# Designing a minibinder against a RelE/StbE family toxin

The target is a type II toxin-antitoxin system mRNA interferase toxin of the RelE/StbE family, from Bacteria candidate phyla.

Target sequence: MNKDQQKVDYSKTFDKQLRKSPLKIKIAFRRRLELFLQNSFHPILNNHPLSGKLAGYRSINITGDWRAIYSKANNTKGDTLIVFEMIGTHSQLYKN

Starting binder sequence: DPVDLAFLAFLRAIDQDDDDDDEEEPNGAVAVLEAARRRGRRYRHNPAFARFVSALRRARASQQ

Computed backbone of the complex, before any changes:
């Protein structure tokens, strides 16, 4: 009844950003995704909601100053859909 | 290792993606995600990623 209802996908923007990221970041994402699937609130992830114009999105830590932004929604069947929307450094994600 | 193989296949899939319609410098999250809300979400549904997620879930289950 638990996590087998959780579906995970990613956006075109996340695809491009991950593709352009260093290999170190790609490897770190693999490790953080593993933790996320076990427990999305694992302390290392620092999983928290974003506010303001980004309300409805959440952030997790990847490594160093790298973050991934994701959205979480339930479909009409009650399944959870997780979509990774962006990945980048804090300054990249929150630049003007 | 099935997780490593699935991960490498996923990395190969994103490296092989030559869809470059979006060539502008990346904007910050507010600009990108507000635009995505306007257009609607565009999800990849990449089979390699789905296999990678499935491999991670199976590896965790076997570590009981």
């Amino acid at each position: 009844m638990n996590k087998d209802q959780q579906k995970v996908d990613y956006s075109k923007t996340f695809d491009k950003q991950l593709r352009k990221s260093p290999l170190k970041i790609k490897i770190a994402f693999r490790r953080r995704l593993e933790l996320f699937l076990q427990n999305s609130f694992h302390p290392i992830l620092n999983n928290h909601p974003l506010s303001g114009k980004l309300a409805g999105y959440r952030s997790i830590n990847i490594t160093g100053d790298w973050r991934a932004i994701y959205s979480k929604a339930n479909n009409t069947k009650g399944d959870t859909l997780i979509v990774f929307e962006m990945i980048g450094t804090h300054s990249q994600l929150y630049k003007n | 290792d099935p997780v490593d193989l699935a991960f490498l296949a996923f990395l190969r899939a994103i490296d092989q993606d030559d869809d470059d319609d979006d060539e502008e410098e990346p904007n910050g999250a507010v600009a990108v995600l507000e635009a995505a809300r306007r257009r609607g979400r565009r999800y990849r549904h990449n089979p390699a990623f789905a296999r990678f997620v499935s491999a991670l879930r199976r590896a965790r289950a076997s570590q009981q």

Every structure and binding outcome here is computed rather than measured.

## Design 1

Problem: Binder Asp17 sits in a loop, close to the like charge of target Asp15. What does mutating Asp17 to Ser do to binding?

Solution: Predicted binding is unaltered, and the starting design remains the current lead. Serine replaces the repulsion with a hydrogen bond to target Asp15, but water may compete for that bond and leave little net gain.

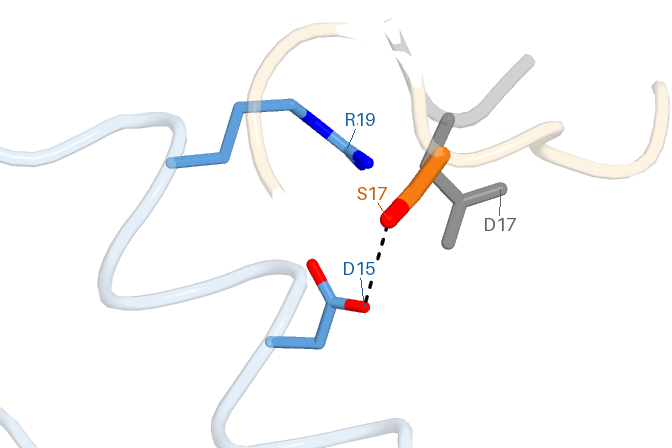
Binder Asp17 to Ser, with the old side chain in gray, the new one in orange, and target Asp15 and Arg19 in blue. Each close-up shows one of several predicted models, with close polar atoms joined by dashes; the text goes by what most predictions agree on, which may be fewer bonds.

## Design 2

Problem: Arg60, in the binder's third helix, rests against target Gln38. Would changing Arg60 to Ile improve on the current lead?

Solution: Yes, an improvement is predicted, and the mutation is carried forward. Isoleucine keeps the contact with target Gln38 and adds Glu34 and Leu37. Its branched hydrocarbon probably suits the leucine and the nonpolar stems of the neighbouring side chains.

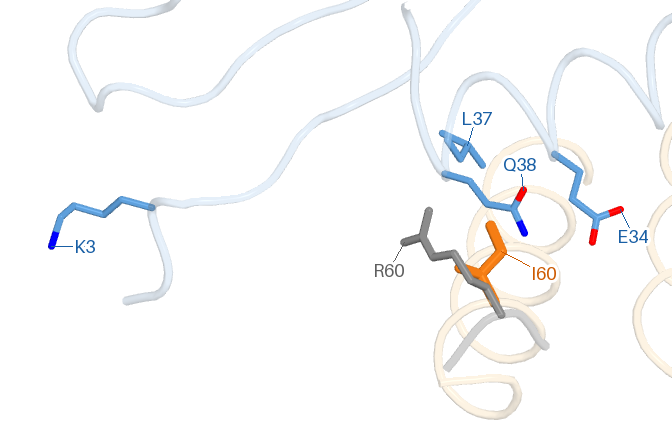
Binder Arg60 to Ile, with target Lys3, Glu34, Leu37 and Gln38.

## Design 3

Problem: Binder loop residue Asn27 only grazes target Met86, Gln92 and Lys95. Should we expect Asn27 to Gln to boost binding?

Solution: No, expect no change, so asparagine stays. The longer amide still just brushes target Met86 and Gln92, while binder Ala29 loses contact with that methionine. The position seems too peripheral for the extra length to matter.

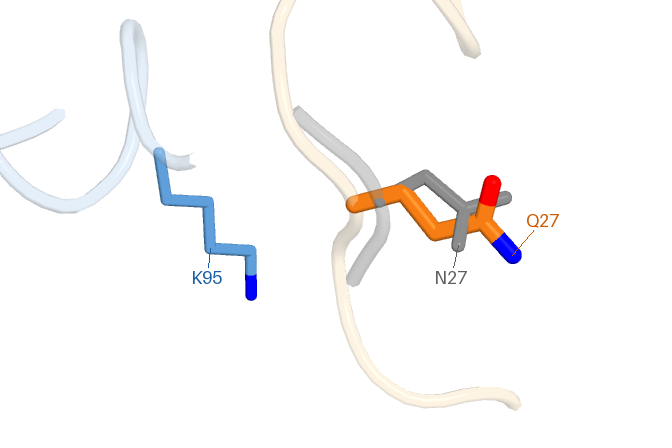
Binder Asn27 to Gln, with target Lys95.

## Design 4

Problem: Tyr43, in a binder loop, lies against target Asp9, Leu81 and Val83. What is the consequence of changing Tyr43 to Pro?

Solution: Predicted binding is enhanced, and Pro43 joins Ile60 in the current lead. Proline touches only target Asp9, but binder Arg41 now meets target Leu81 and hydrogen-bonds to its backbone, while binder Ala29 settles against target Leu93. Proline restricts the backbone, so it may hold the loop in a shape that helps its neighbours engage.

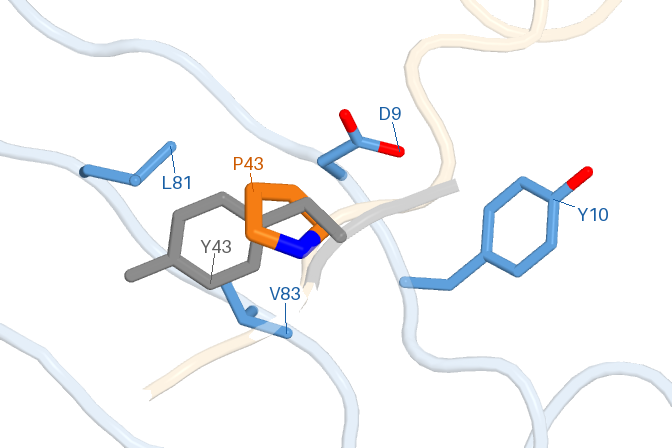
Binder Tyr43 to Pro, with target Asp9, Tyr10, Leu81 and Val83.

## Design 5

Problem: Ile60, in the binder's third helix, contacts target Glu34, Leu37 and Gln38. With Pro43 in place, would reverting Ile60 to Arg improve the current lead?

Solution: No, the prediction is a setback, and isoleucine stays. Arginine reaches only target Gln38, and binder Gln63 loses its hydrogen bond to that residue. This supports the inference that the patch prefers a compact hydrophobic partner.

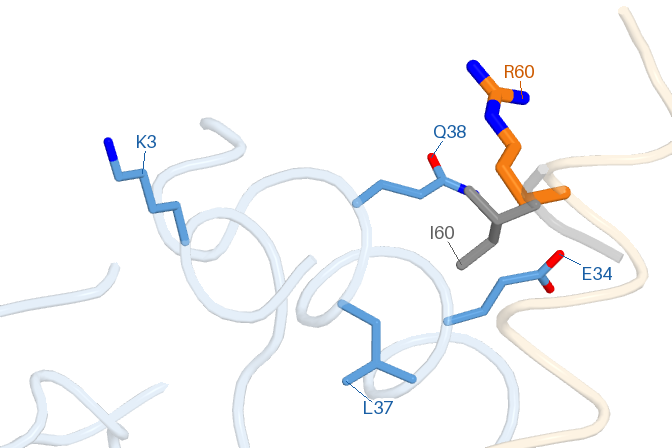
Binder Ile60 to Arg, with target Lys3, Glu34, Leu37 and Gln38.

## Design 6

Problem: Binder loop residue His45 hydrogen-bonds to target Asp9 through both backbone and side chain. Is His45 to Arg likely to boost binding?

Solution: No, expect no change, and histidine is retained. Arginine keeps the backbone bond but forms no salt bridge with the aspartate; elsewhere, the backbone of binder Pro26 bonds to target Lys95. The histidine's side-chain bond appears dispensable.

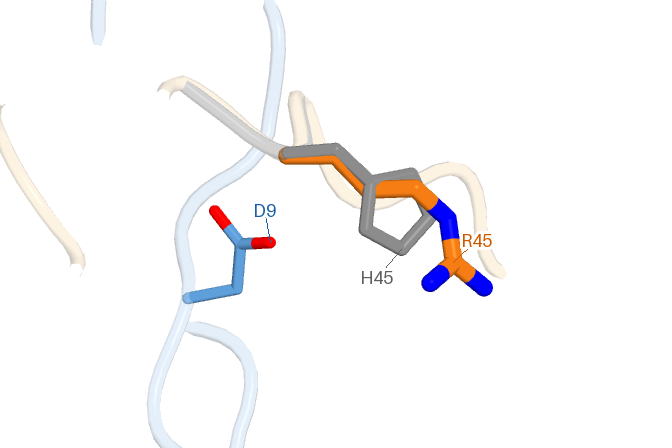
Binder His45 to Arg, with target Asp9.

## Design 7

Problem: Binder loop residue Asp17 still lies near the negative charge of target Asp15. How does Asp17 to Ser affect binding now that Pro43 and Ile60 are present?

Solution: Modelled binding is again unaltered, and the current lead stands. This time serine merely skims target Arg19, while the backbone of binder Pro26 bonds to target Lys95. Relieving this repulsion seems to be worth little in either setting.

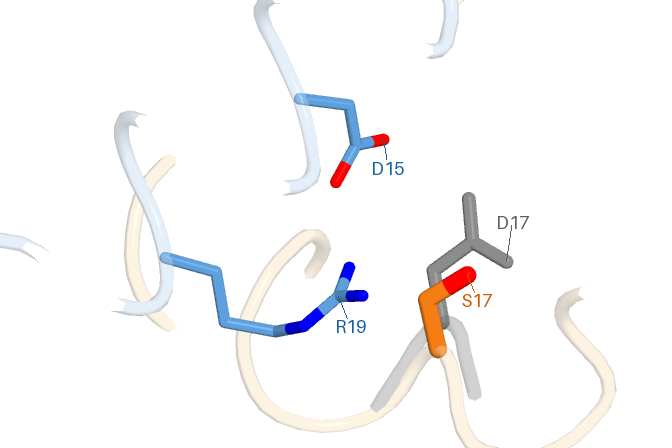
Binder Asp17 to Ser, with target Asp15 and Arg19.

## Design 8

Problem: Arg37, in the binder's second helix, hydrogen-bonds to the backbone of target Ala55 and leans on target Tyr57. Would Arg37 to His give us a better binder?

Solution: No, a setback is predicted, so arginine stays. Histidine finds no lasting partner, and binder Ala29, Leu33 and Glu34 lose contacts with target Leu93, Tyr57 and Lys53, respectively, although binder Ile14 gains a backbone bond to target Arg19. Histidine is probably too short to tether this helix as arginine does.

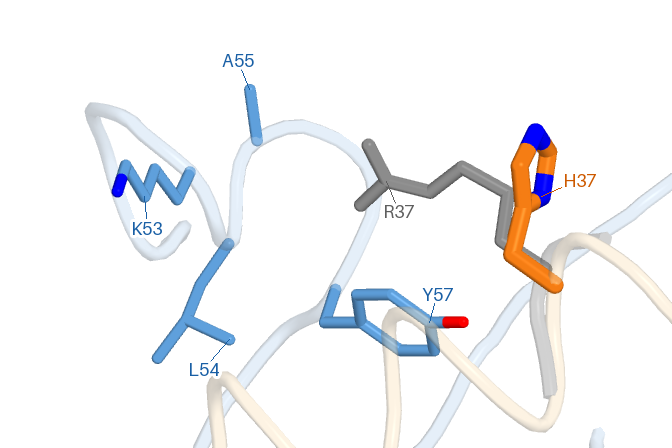
Binder Arg37 to His, with target Lys53, Leu54, Ala55 and Tyr57.

## Design 9

Problem: Phe52, in the binder's third helix, presses against target Arg30 and Leu33. Should we expect a boost from Phe52 to Gln?

Solution: No, expect a steep decline, and the mutation is dropped. Glutamine makes no stable contact with the target. Contacts along the first helix also rearrange, with binder Phe7 trading target Lys26 for Phe29 and binder Phe10 leaving target Leu18. A polar amide likely cannot replace a ring that helps seat both helices.

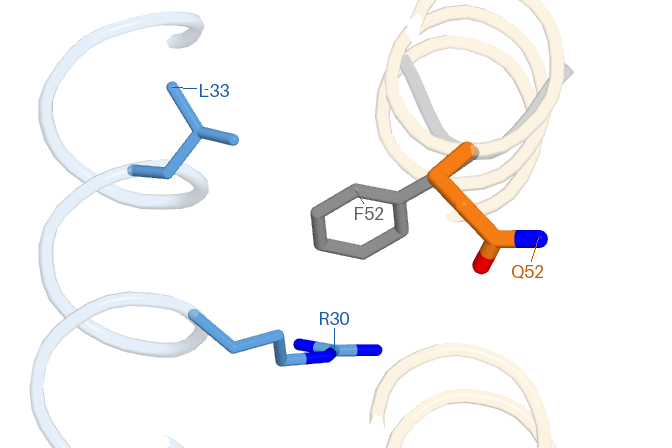
Binder Phe52 to Gln, with target Arg30 and Leu33.

## Design 10

Problem: Phe10, in the binder's first helix, touches target Tyr10 and Leu18. What happens to binding when we change Phe10 to Leu?

Solution: Predicted binding is reduced, so phenylalanine stays. Leucine hardly reaches target Tyr10 and misses Leu18. Binder Val32 and Arg44 also lose contacts, though binder Pro26 and Pro43 gain some. Hydrophobicity alone seems insufficient here without the ring's reach and flat face.

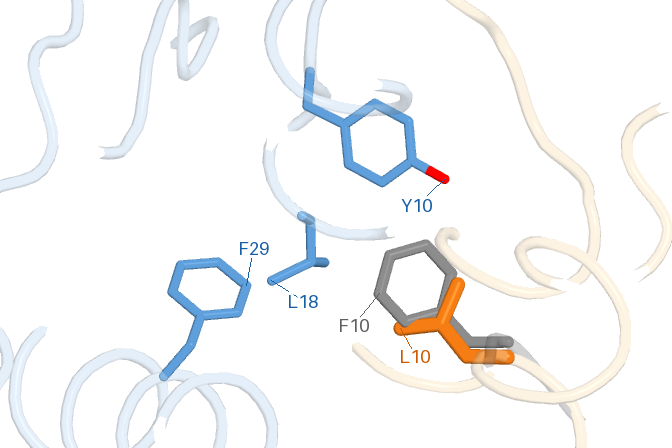
Binder Phe10 to Leu, with target Tyr10, Leu18 and Phe29.

## Design 11

Problem: Phe49, in the binder's third helix, nestles among target Val8, Asp9, Tyr10 and Leu33. Would Phe49 to Tyr improve on the current lead?

Solution: No, the prediction is a large setback, and phenylalanine is kept. Tyrosine holds the other contacts but loses target Leu33, while binder Arg41 lets go of target Leu81 and binder Ala29 packs less against target Leu93. The added hydroxyl probably fits poorly in this snug, largely nonpolar site.

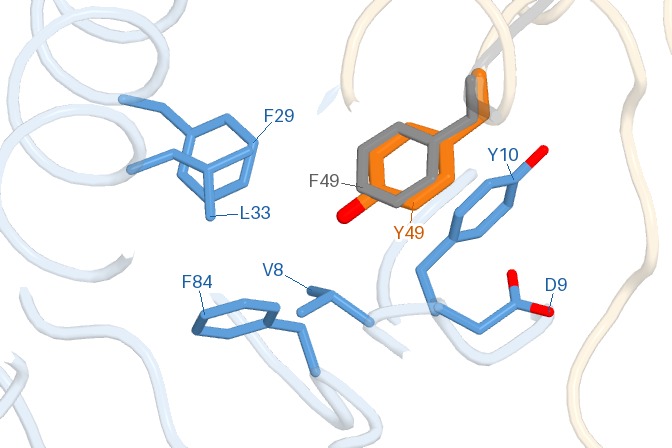
Binder Phe49 to Tyr, with target Val8, Asp9, Tyr10, Phe29, Leu33 and Phe84.

## Design 12

Problem: Arg57, in the binder's third helix, hydrogen-bonds to the backbone of target Gln6 and lies along target Leu37. Should Arg57 to Lys strengthen binding?

Solution: No, expect no change, and arginine stays. Lysine reproduces both interactions, while binder Val53 gains target Val8 and binder Arg37 loses target Tyr57. Either long side chain with a hydrogen-bond donor at its tip appears to serve.

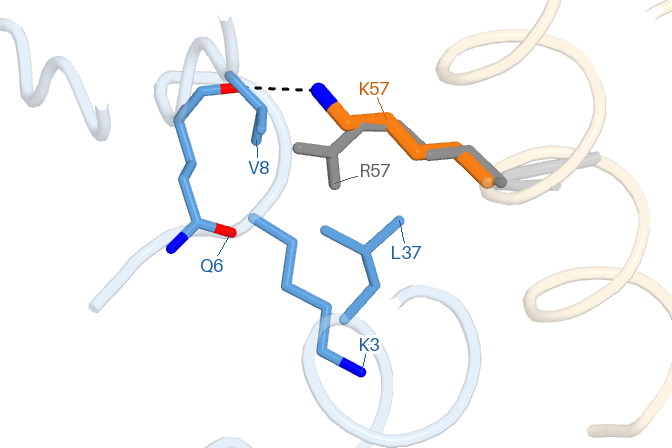
Binder Arg57 to Lys, with target Lys3, Gln6, Val8 and Leu37.

## Design 13

Problem: Binder His45 holds target Asp9 from its loop through backbone and side-chain hydrogen bonds. What is the binding consequence of His45 to Lys?

Solution: Computed binding is reduced, and the mutation is set aside. Lysine keeps no persistent contact, even through its backbone. Binder Arg41 also loses target Leu81, and binder Leu33 loses its bond to target Tyr57. Since arginine is tolerated, the likelier cause is a displaced loop rather than positive charge; the contacts do not reveal why lysine differs.

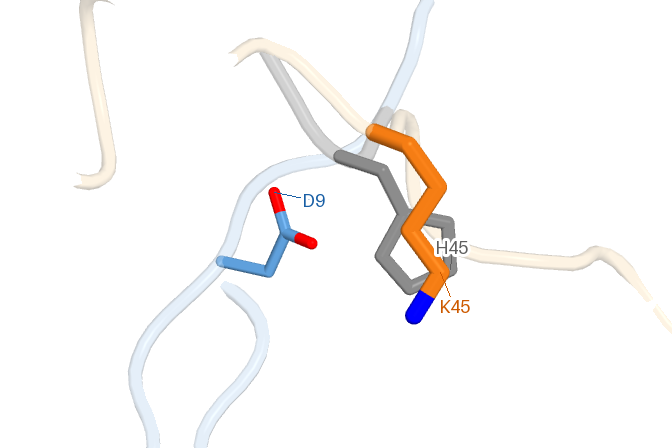
Binder His45 to Lys, with target Asp9.

## Design 14

Problem: Binder loop residue Asn46 both touches target Tyr10 and hydrogen-bonds to it. Would swapping the current lead for the Asn46 to Ser variant be a step forward?

Solution: Yes, an improvement is predicted, and Ser46 is carried forward with Pro43 and Ile60. Serine stays against target Tyr10 without the hydrogen bond. Binder Asp17 gains packing with target Asp15, while binder Arg37 loses target Tyr57. These contacts do not readily explain the gain, though a smaller residue may ease the loop's fit.

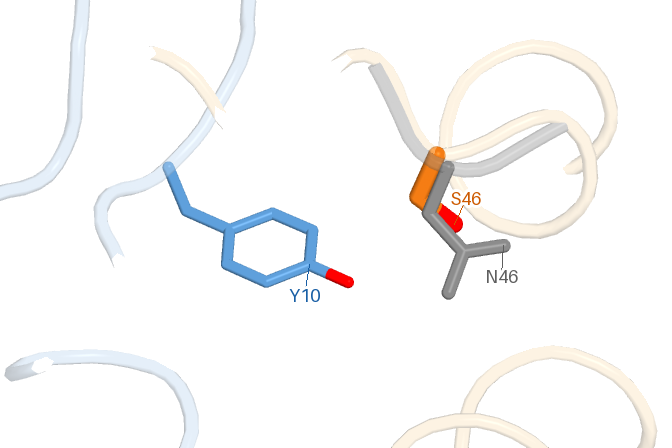
Binder Asn46 to Ser, with target Tyr10.

## Design 15

Problem: Binder loop residue Asn27 remains at the fringe of target Met86, Gln92 and Lys95. With Pro43 and Ser46 present, should we expect Asn27 to Gln to help?

Solution: No, expect binding to stay about the same, and the current lead stands. Glutamine makes the same glancing contacts, again suggesting that neither amide contributes much.

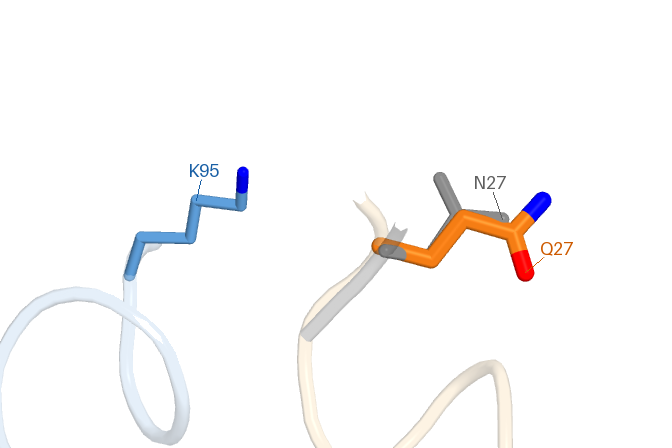
Binder Asn27 to Gln, with target Lys95.

## Design 16

Problem: Phe7, in the binder's first helix, lies across target Lys26, Ile27 and Arg30. What does Phe7 to Asp do to binding?

Solution: Predicted binding is greatly reduced, and phenylalanine stays. Aspartate touches target Ile27 and forms salt bridges with target Arg30 and Arg31, but the helix's other contacts shift. Binder Phe10 leaves target Tyr10 for Phe29 and Arg30, and binder Ile14 loses its packing against target Asp15 and Arg19. Charge pairing apparently cannot replace a ring covering the hydrocarbon stems of this basic patch.

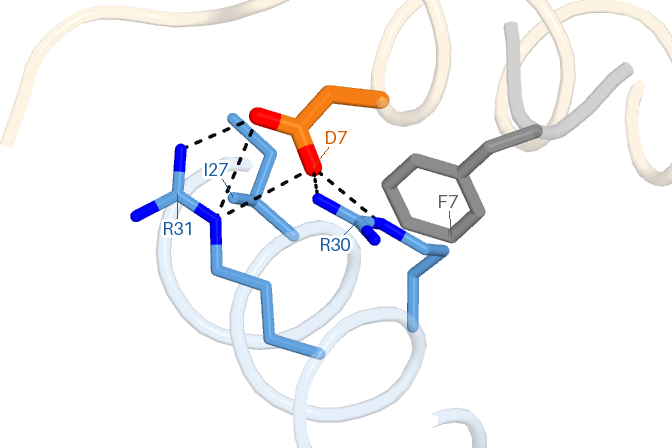
Binder Phe7 to Asp, with the old binder overlaid on the new pose and target Ile27, Arg30 and Arg31 drawn.

## Design 17

Problem: Val30, in the binder's second helix, sits against target Lys53 and Leu54. Would Val30 to Ala improve the current lead?

Solution: No, a setback is predicted, so valine is retained. Alanine touches the same residues, but binder Val32, Leu33 and Glu34 lose target Thr13, Leu54 and Lys53, respectively. A salt bridge appears between binder Asp21 and target Lys16 without making up the difference. Valine's bulk probably helps position the whole helix.

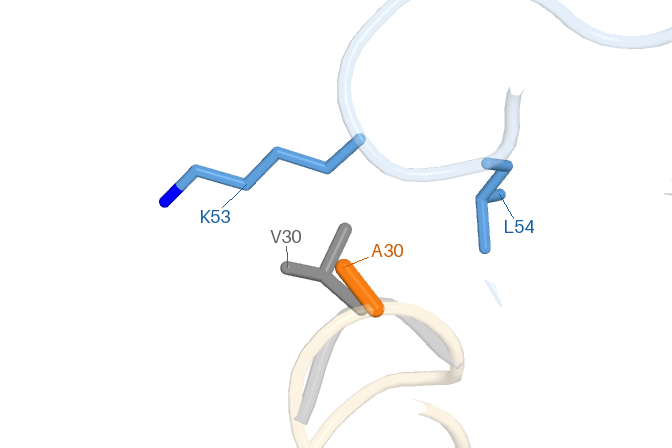
Binder Val30 to Ala, with target Lys53 and Leu54.

## Design 18

Problem: Beside Ser46, binder loop residue His45 bonds to target Asp9 only through its backbone. Should we expect His45 to Arg to boost binding here?

Solution: No, expect no change, and histidine stays. Arginine preserves the same bond and adds nothing, consistent with the backbone supplying the useful interaction.

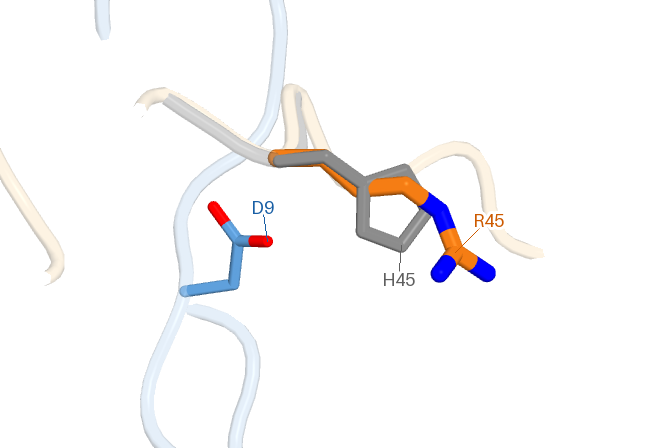
Binder His45 to Arg, with target Asp9.

## What this target wants from a binder

The best design overall combines Tyr43 to Pro, Asn46 to Ser and Arg60 to Ile. It is predicted to be far better than the start, and its interface is modelled with confidence.

Final binder sequence: DPVDLAFLAFLRAIDQDDDDDDEEEPNGAVAVLEAARRRGRRPRHSPAFARFVSALRRAIASQQ

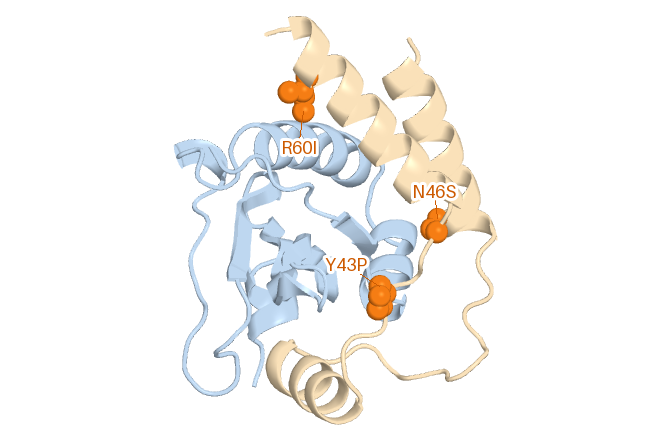
The final complex, with the target in pale blue, the binder in pale orange, and side chains that differ from the start as orange spheres.

The predictions favor phenylalanines at binder positions 7, 10, 49 and 52, covering the surface around target Tyr10, Leu18, Ile27, Arg30 and Leu33. Added polarity at 7, 49 or 52 is especially costly, even when it is a single hydroxyl or brings salt bridges, and leucine falls short at 10.

Around these rings, they favor branched hydrophobic residues: binder Val30 against target Lys53 and Leu54, and binder Ile60 against target Leu37. Long hydrogen-bond donors suit the positions that reach the target's backbone, with arginine at binder position 37 and arginine or lysine at 57. They disfavor alanine at 30, histidine at 37 and arginine at 60.

In the binder loop along target Asp9 and Tyr10, the predictions favor Pro43, a small Ser46, and a residue at 45 that preserves the backbone bond, as histidine and arginine do and lysine does not. The polar swaps tried at binder positions 17 and 27 offer no predicted gain.